A single lysine, projecting from a β-strand of the jacalin-type lectin domain-containing protein from Flavobacteriales, pairs with two glutamates of the 81-residue minibinder examined here. All structures and binding effects described are predicted by computation, and none has been measured.

Target sequence: MNHYIIKSIGGGGGSLFDMSTVQSVGIHAGKYVDQIIINGVTHGGGGGDNDGTLILEDDEFVERIDYRAGKYIDYIKFTTNKNRSIAGGGRGGSENTIDGKLIAISGQSGEYVDSLNFLLETN

Starting binder: QEKEYNVPASLVTSPEGRKILQELLGDLPSLPDEEALKVMKEKKKIFKEIRKTVPEEKKEVYEDLEEFAKDAIKQLEEALK

Backbone model:
Amino acid sequence: MNHYIIKSIGGGGGSLFDMSTVQSVGIHAGKYVDQIIINGVTHGGGGGDNDGTLILEDDEFVERIDYRAGKYIDYIKFTTNKNRSIAGGGRGGSENTIDGKLIAISGQSGEYVDSLNFLLETN
Amino acid sequence: QEKEYNVPASLVTSPEGRKILQELLGDLPSLPDEEALKVMKEKKKIFKEIRKTVPEEKKEVYEDLEEFAKDAIKQLEEALK
Repeated sequence: MNHYIIKSIGGGGGSLFDMSTVQSVGIHAGKYVDQIIINGVTHGGGGGDNDGTLILEDDEFVERIDYRAGKYIDYIKFTTNKNRSIAGGGRGGSENTIDGKLIAISGQSGEYVDSLNFLLETN
Repeated sequence: QEKEYNVPASLVTSPEGRKILQELLGDLPSLPDEEALKVMKEKKKIFKEIRKTVPEEKKEVYEDLEEFAKDAIKQLEEALK
């Protein structure tokens, strides 16, 4: 039996962006995560360094998310079932780990990524 | 800052369900638990009323949204003890 959860992290600022399934994810970040780029669509502000883009293969999915968050998303790392990863951000906030198959992401953003919601399949 | 909710499978596989989840979740990270509880109780009532008016093939989605809200309310009440 498959279980599905929503995990919500971060703060309450910014403007809502629509939920999308994930085929690629990119990060620009510095002290905070400035942008998350989902399937080529950018959410957030124009700051930060380009930490790259992870393009998921057909049988590939994110299965672990490490993060630090407070008022904003301070740091995020996506790790796939093929041990590929993308990460960016600073050292603020408390470190936490989410396990599960990432299906979709939504969130809120402005000058930075304020919050993220992860739709996850868990076993 | 971290919130977790169980999601019925029908809301994951339905584009309508996913859109409704997105709209429901938009403000949840920003709300203190007391305010989130009030919002979720009101949405549960709304989902129940909508279920009564939709075609039969859509009733399951709104039943599942009621269940989502019920589980969220339970978690928020426990957190506020």

That lysine is target Lys7, and its partners are binder Glu2 and Glu4. Alongside them, binder Lys3, Tyr5 and Val7 form backbone hydrogen bonds with target Ser8, Ile6 and Tyr4, while the binder's second helix lies across the neighboring surface. Each variant is compared with its parent, the best design up to that point.

Mutating Glu2 to Trp, Glu4 to Gln and Gly26 to Leu is predicted to weaken binding. Trp2 rests against target Lys7 and Ile9, and Leu26 meets target Leu16, but both salt bridges to the lysine disappear. The added nonpolar contact apparently does not repay that loss.

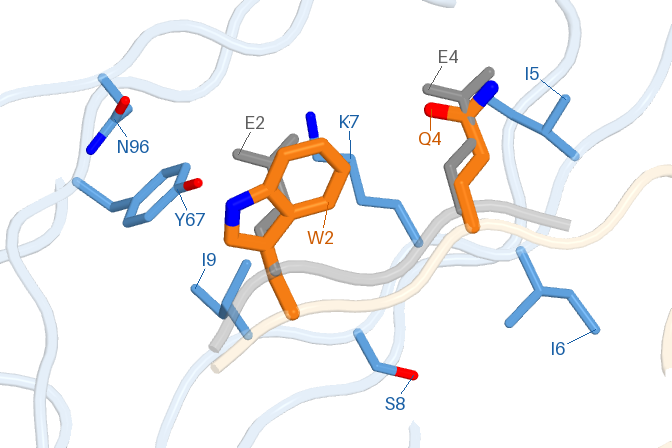
Glu2 to Trp and Glu4 to Gln near target Ile5, Lys7 and Ile9, with old side chains gray, new ones orange and target residues blue. Throughout, dashed lines are the polar contacts of just the one model drawn; the discussion ignores those that don't recur across predictions.

Tyr5 to Arg leaves predicted binding about the same, and the parent is kept. Either residue pairs with target Ile6 through its backbone, a bond that needs no particular side chain.

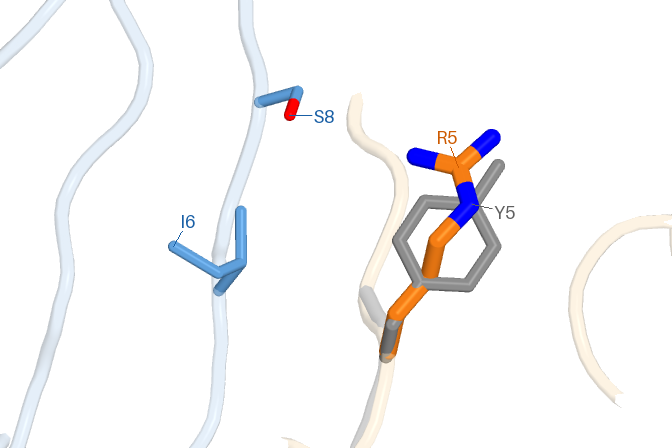
Tyr5 to Arg beside target Ile6 and Ser8.

With Gln22 to Asn, in the second helix, the modelled interaction gets much stronger. Glutamine hydrogen-bonds to target Asp18, whereas asparagine bonds to target Ser106 and the Phe17 backbone and lies against Leu16. Being one methylene shorter seems to place the amide where these partners can satisfy it. This variant becomes the parent.

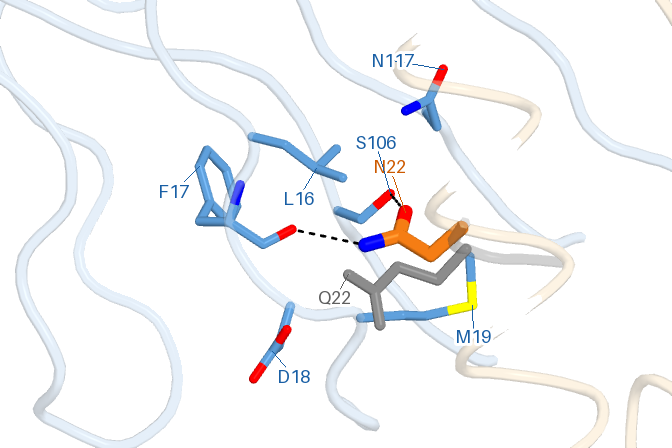
Gln22 to Asn among target Leu16, Phe17, Asp18 and Ser106.

Tyr5 to Glu is computed to be strongly unfavorable. The backbone bond to target Ile6 survives, but the packing that tyrosine makes on it in this parent is lost, as is binder Glu2's packing on target Tyr67 and Ile98. Since arginine is tolerated in the earlier background, another negative charge near binder Glu2 and Glu4 may be the difficulty.

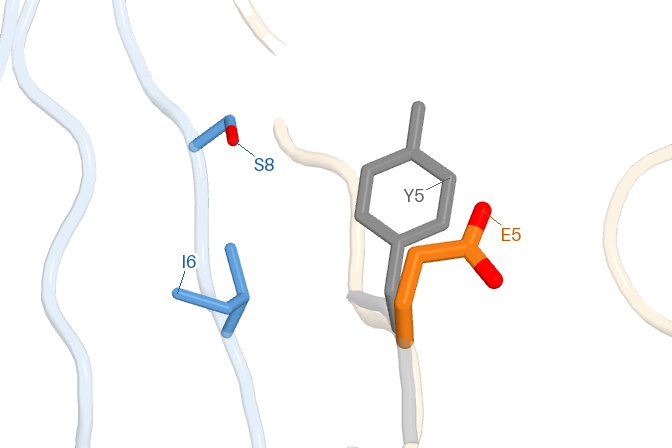
Tyr5 to Glu beside target Ile6 and Ser8.

Together, Ala9 to Phe, Arg18 to Met and Ser30 to Asn are expected to enhance affinity, and all are carried forward. Phe9 offers target Tyr4 a larger surface, and Met18 finds a nonpolar partner in target Met19, where arginine has no lasting contact. Asn30 trades hydrogen bonds with target Gly12 and Gln108 for one to the Gly11 backbone. Their contributions cannot be separated.

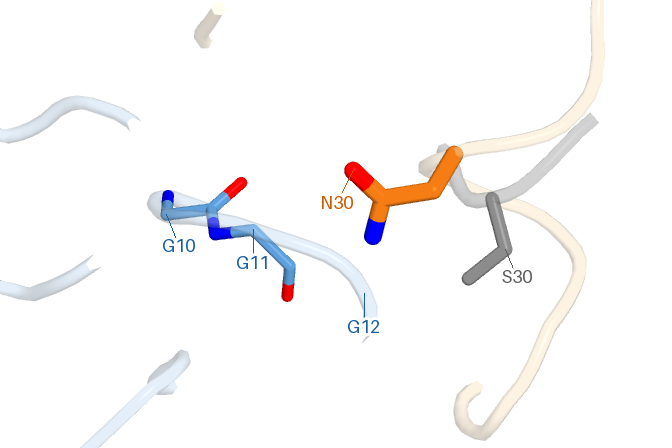
Ser30 to Asn at target Gly10, Gly11 and Gly12, with the old binder superimposed on the new pose.

A variant combining Glu2 to Ile, Phe9 to Ala and Asn30 to Ser is predicted to bind worse. Isoleucine gives up the salt bridge to target Lys7, the hydrogen bond to Tyr67 and the surrounding packing. Ala9 still meets target Tyr4, while Ser30 only grazes the target's glycine loop.

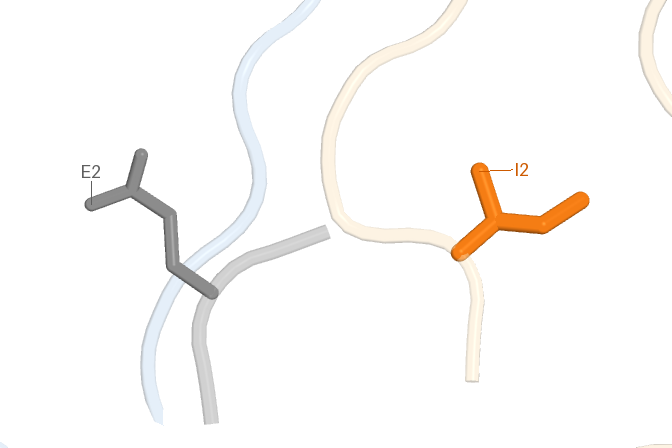
Glu2 to Ile, with the old binder superimposed on the new pose and no target residue near enough to draw.

Tyr5 to Phe, Asn22 to Ala, Gly26 to Ala and Asn30 to Asp make the modelled interaction far weaker. Alanine at 22 cannot maintain the hydrogen bonds to target Phe17 and Ser106. That loss plausibly outweighs the new bonds from Ala26 to target Gln108 and from Asp30 to target Gly12.

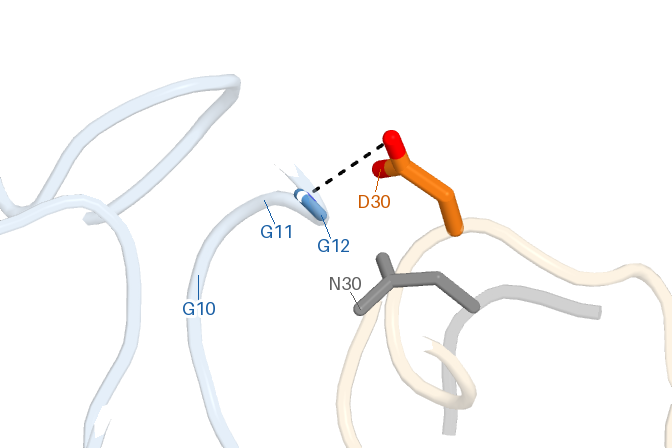
Asn30 to Asp at target Gly10, Gly11 and Gly12.

Changing Glu2 to Ala, Lys3 to Leu, Glu4 to Met and Tyr5 to Arg is expected to reduce affinity sharply. The backbone bonds to target Ser8 and Ile6 persist, but target Lys7 loses both acidic partners, suggesting that strand pairing cannot substitute for charge complementarity.

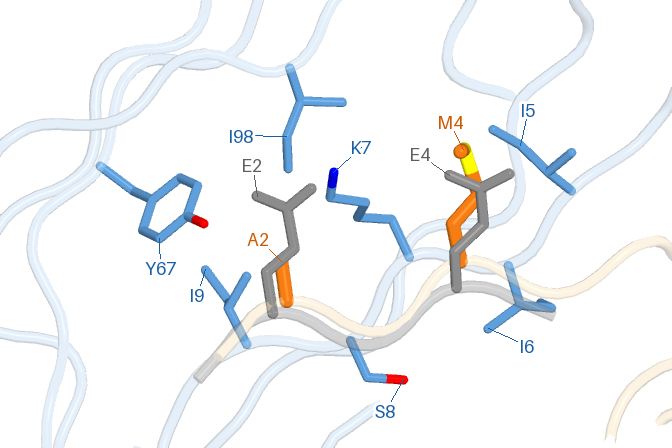
Glu2 to Ala and Glu4 to Met near target Ile5, Lys7 and Tyr67.

On its own, Asn30 to Gln is predicted to bind much worse. The longer amide still touches target Gly11 but no longer bonds to its backbone, and binder Tyr5 and Pro29 lose their packing on target Ile6 and Ser8. The extra length may fit poorly against the loop and shift the binder.

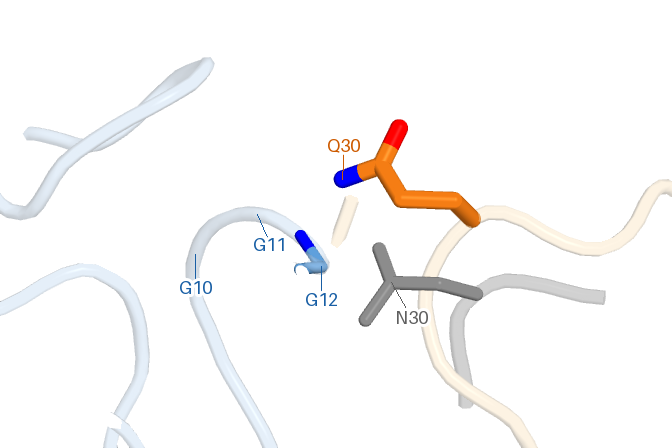
Asn30 to Gln at target Gly10, Gly11 and Gly12.

The combination of Glu2 to Trp, Glu23 to Trp and Asn30 to His is computed to be unfavorable. Neither tryptophan settles onto the target, and the salt bridges from binder Glu2 to target Lys7 and from binder Lys19 to target Asp18 vanish. His30 bonds to target Gln108 instead of Gly11.

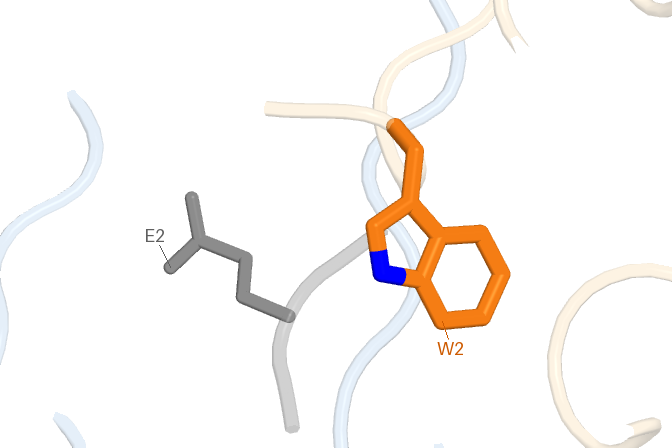
Glu2 to Trp, with the old binder superimposed on the new pose and no target residue within drawing range.

With Lys3 to Arg, Met18 to Tyr, Lys19 to Tyr and Glu23 to Gly, the modelled interaction weakens greatly. Tyr18 preserves contact with target Met19, but Tyr19 cannot replace the salt bridge to target Asp18, and binder Glu2 parts from target Lys7. Glycine may also destabilize the helix.

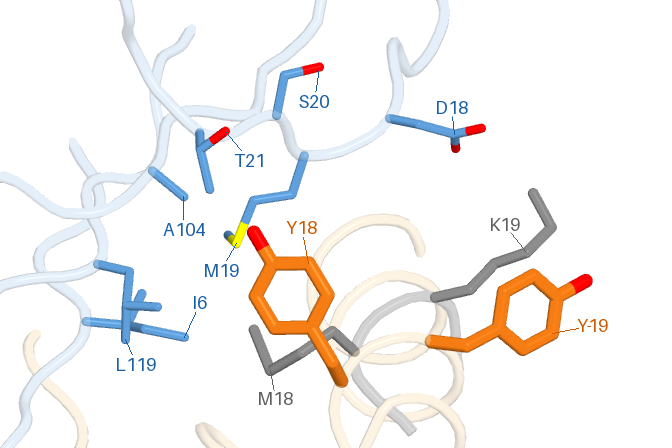
Met18 to Tyr and Lys19 to Tyr near target Asp18, Met19 and Leu119.

Glu2 to Met, Lys3 to Tyr, Lys19 to Arg and Leu25 to Ser bring a large fall in expected affinity. No reliable pose emerges, so the new contacts are unknown. Removing the Glu2 charge and the leucine that covers target Ile6 and Asn117 could both contribute.

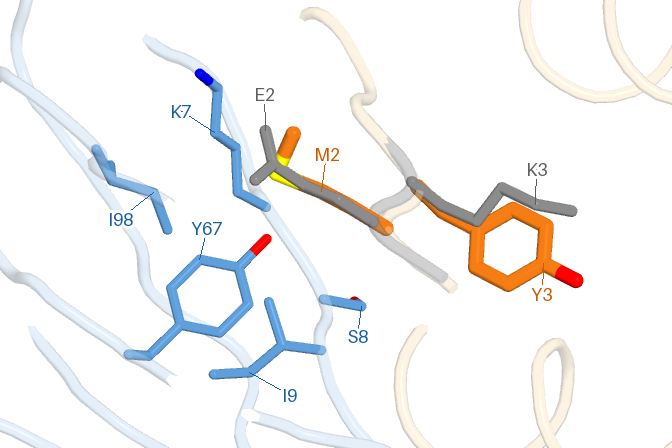
Glu2 to Met and Lys3 to Tyr with target Lys7, Ser8 and Tyr67.

Lys3 to Gln is predicted to bind worse. The backbone bond to target Ser8 is unchanged, although binder Glu2 and Tyr5 lose some packing while Gln1 and Val7 gain contacts. These mixed shifts offer no clear explanation.

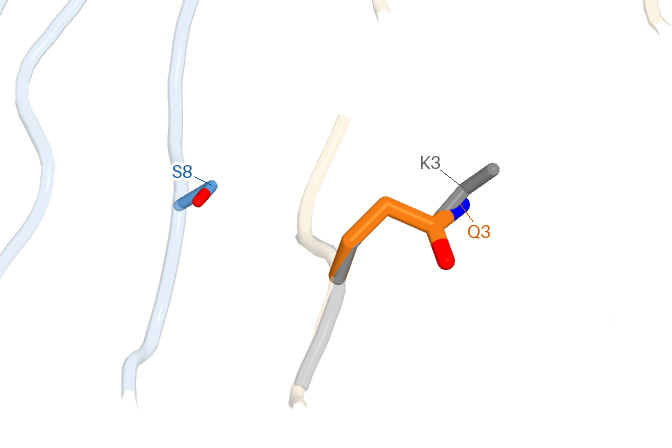
Lys3 to Gln beside target Ser8.

Asn30 to Ser, Ala72 to Val and Ala79 to Glu are computed to be roughly neutral, so the parent stays. Positions 72 and 79, in the fourth helix, make no stable contact, and Ser30 only brushes target Gly12. The bond to target Gly11 therefore looks dispensable, and its loss alone is unlikely to explain the glutamine result.

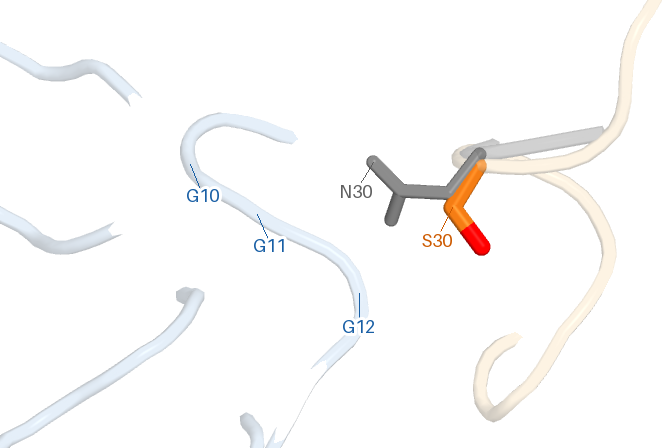
Asn30 to Ser at target Gly10, Gly11 and Gly12.

Pro8 to Gly, Pro29 to Arg, Asn30 to Ser and Ile50 to Lys strengthen the modelled interaction, giving a new parent. Where Pro29 touches only target Ser8, arginine extends along target residues 8 to 12 and reaches Gln108 and Ser115. It hydrogen-bonds to target Ser8 and the Gly10 backbone, chemistry suited to an exposed main chain. Ser30 bonds to target Gly12 and Gln108, while binder Gly8 and Lys50 stay off the interface. Arginine is the conspicuous change, but its effect is not isolated.

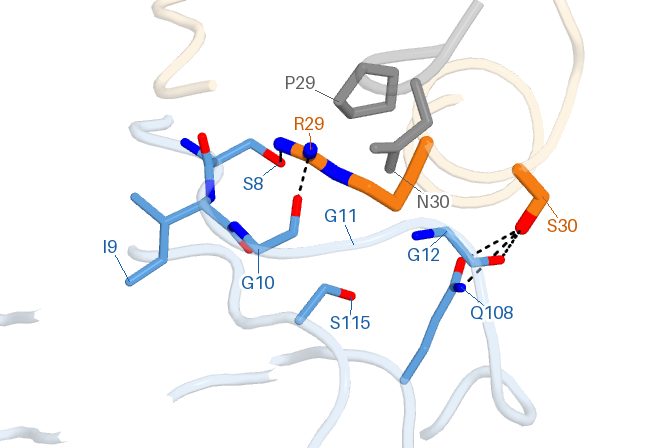
Pro29 to Arg and Asn30 to Ser near target Ser8, Gly10, Gly12 and Gln108.

Introducing Asn22 to Pro, Asp27 to Pro, Ser30 to Asp and Lys44 to Leu is expected to reduce affinity. Pro22 touches target Met19 and Ser106 without asparagine's hydrogen bonds, and Asp30 keeps the bond to target Gln108 but not to Gly12. Positions 27 and 44 remain out of contact, though two prolines may strain the second helix.

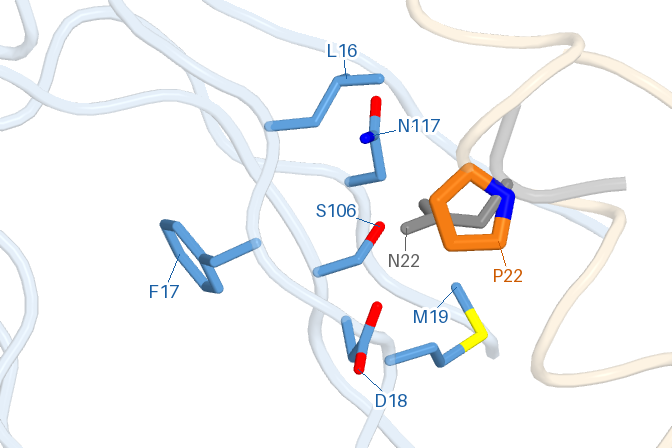
Asn22 to Pro among target Phe17, Met19 and Ser106.

After Asn6 to Leu, Phe9 to Glu and Arg29 to Asn, predicted binding is essentially unchanged, and the parent is retained. Leu6 drops a hydrogen bond to target His3, Glu9 still rests on target Tyr4, and Asn29 bonds to target Ser8 and Asn117. Neither the phenyl ring nor arginine's broad footprint appears essential, perhaps because a smaller polar residue at 29 can serve.

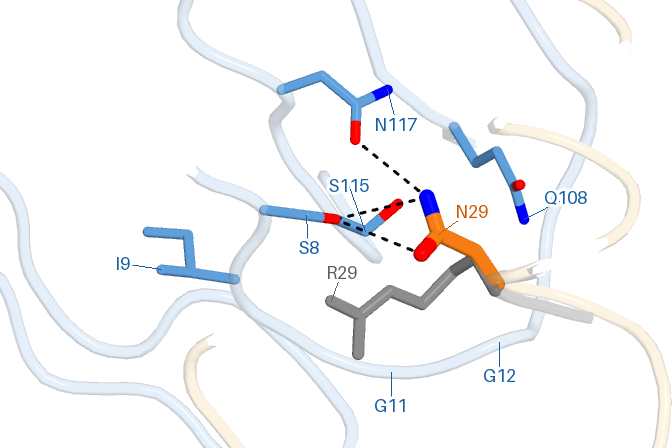
Arg29 to Asn near target Ser8, Ser115 and Asn117.

Glu2 to Trp, Lys3 to Arg, Asn22 to Leu and Arg29 to Phe are computed to be highly unfavorable. Trp2, Leu22 and Phe29 all contact the target, but the salt bridge from position 2 and the hydrogen bonds from all three are gone. Covering polar target groups without bonding to them is a likely cost.

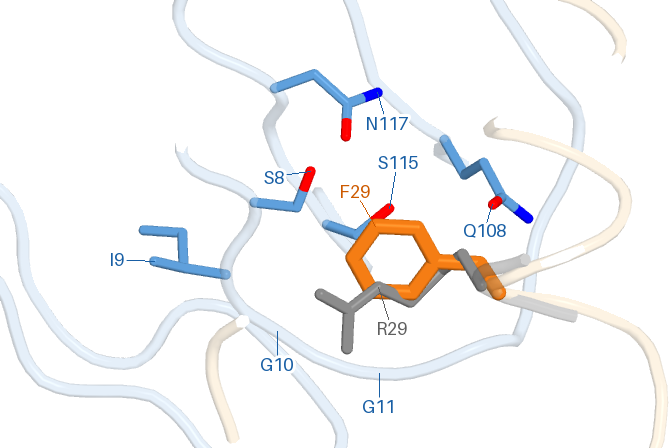
Arg29 to Phe near target Ser8, Ile9, Gly10 and Ser115.

A variant carrying Lys3 to Arg, Tyr5 to Val, Arg29 to His and Ser30 to Tyr is predicted to bind far worse. His29 bonds to target Asn117, but neither it nor Tyr30 hydrogen-bonds to target Ser8 or the glycine loop. Val5 loses the packing on target Ile6, and binder Glu4 parts from target Lys7, so the cost may be spread across strand and helix.

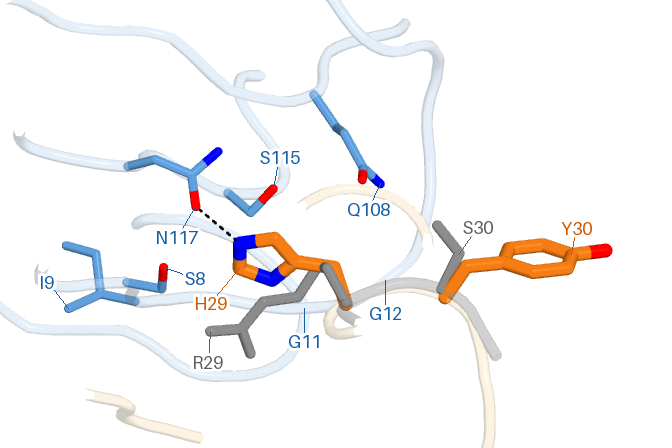
Arg29 to His and Ser30 to Tyr near target Ser8, Gly12, Gln108 and Asn117.

The best design overall carries Pro8 to Gly, Ala9 to Phe, Arg18 to Met, Gln22 to Asn, Pro29 to Arg and Ile50 to Lys, with position 30 back at serine. Its interface is modelled with confidence, and it is predicted to bind far better than the starting binder.

Final binder: QEKEYNVGFSLVTSPEGMKILNELLGDLRSLPDEEALKVMKEKKKIFKEKRKTVPEEKKEVYEDLEEFAKDAIKQLEEALK

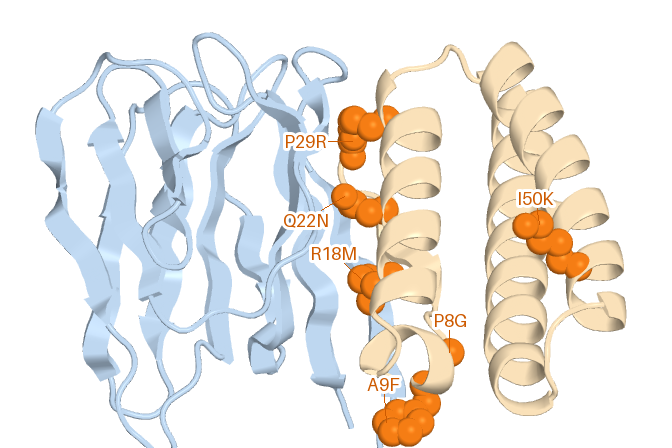
The final complex, with the target pale blue, the binder pale orange and side chains that differ from the start as orange spheres.

Against this target, the predictions favor a binder strand paired with target Tyr4 to Ser8, with glutamates at binder positions 2 and 4 flanking target Lys7, lysine at 3 and tyrosine at 5. On the second helix, the clearest preference is asparagine at 22, bonded to target Phe17 and Ser106. Less directly, they favor lysine at 19 opposite target Asp18, a residue at 29 that can hydrogen-bond to target Ser8, and serine or asparagine at 30. Binder Val7, Val12, Met18 and Leu25 supply nonpolar packing, though none is tested alone. The predictions disfavor glutamate at 5, glutamine at 3 or 30, and combinations that add prolines to the second helix or exchange salt bridges and hydrogen bonds for hydrophobic bulk.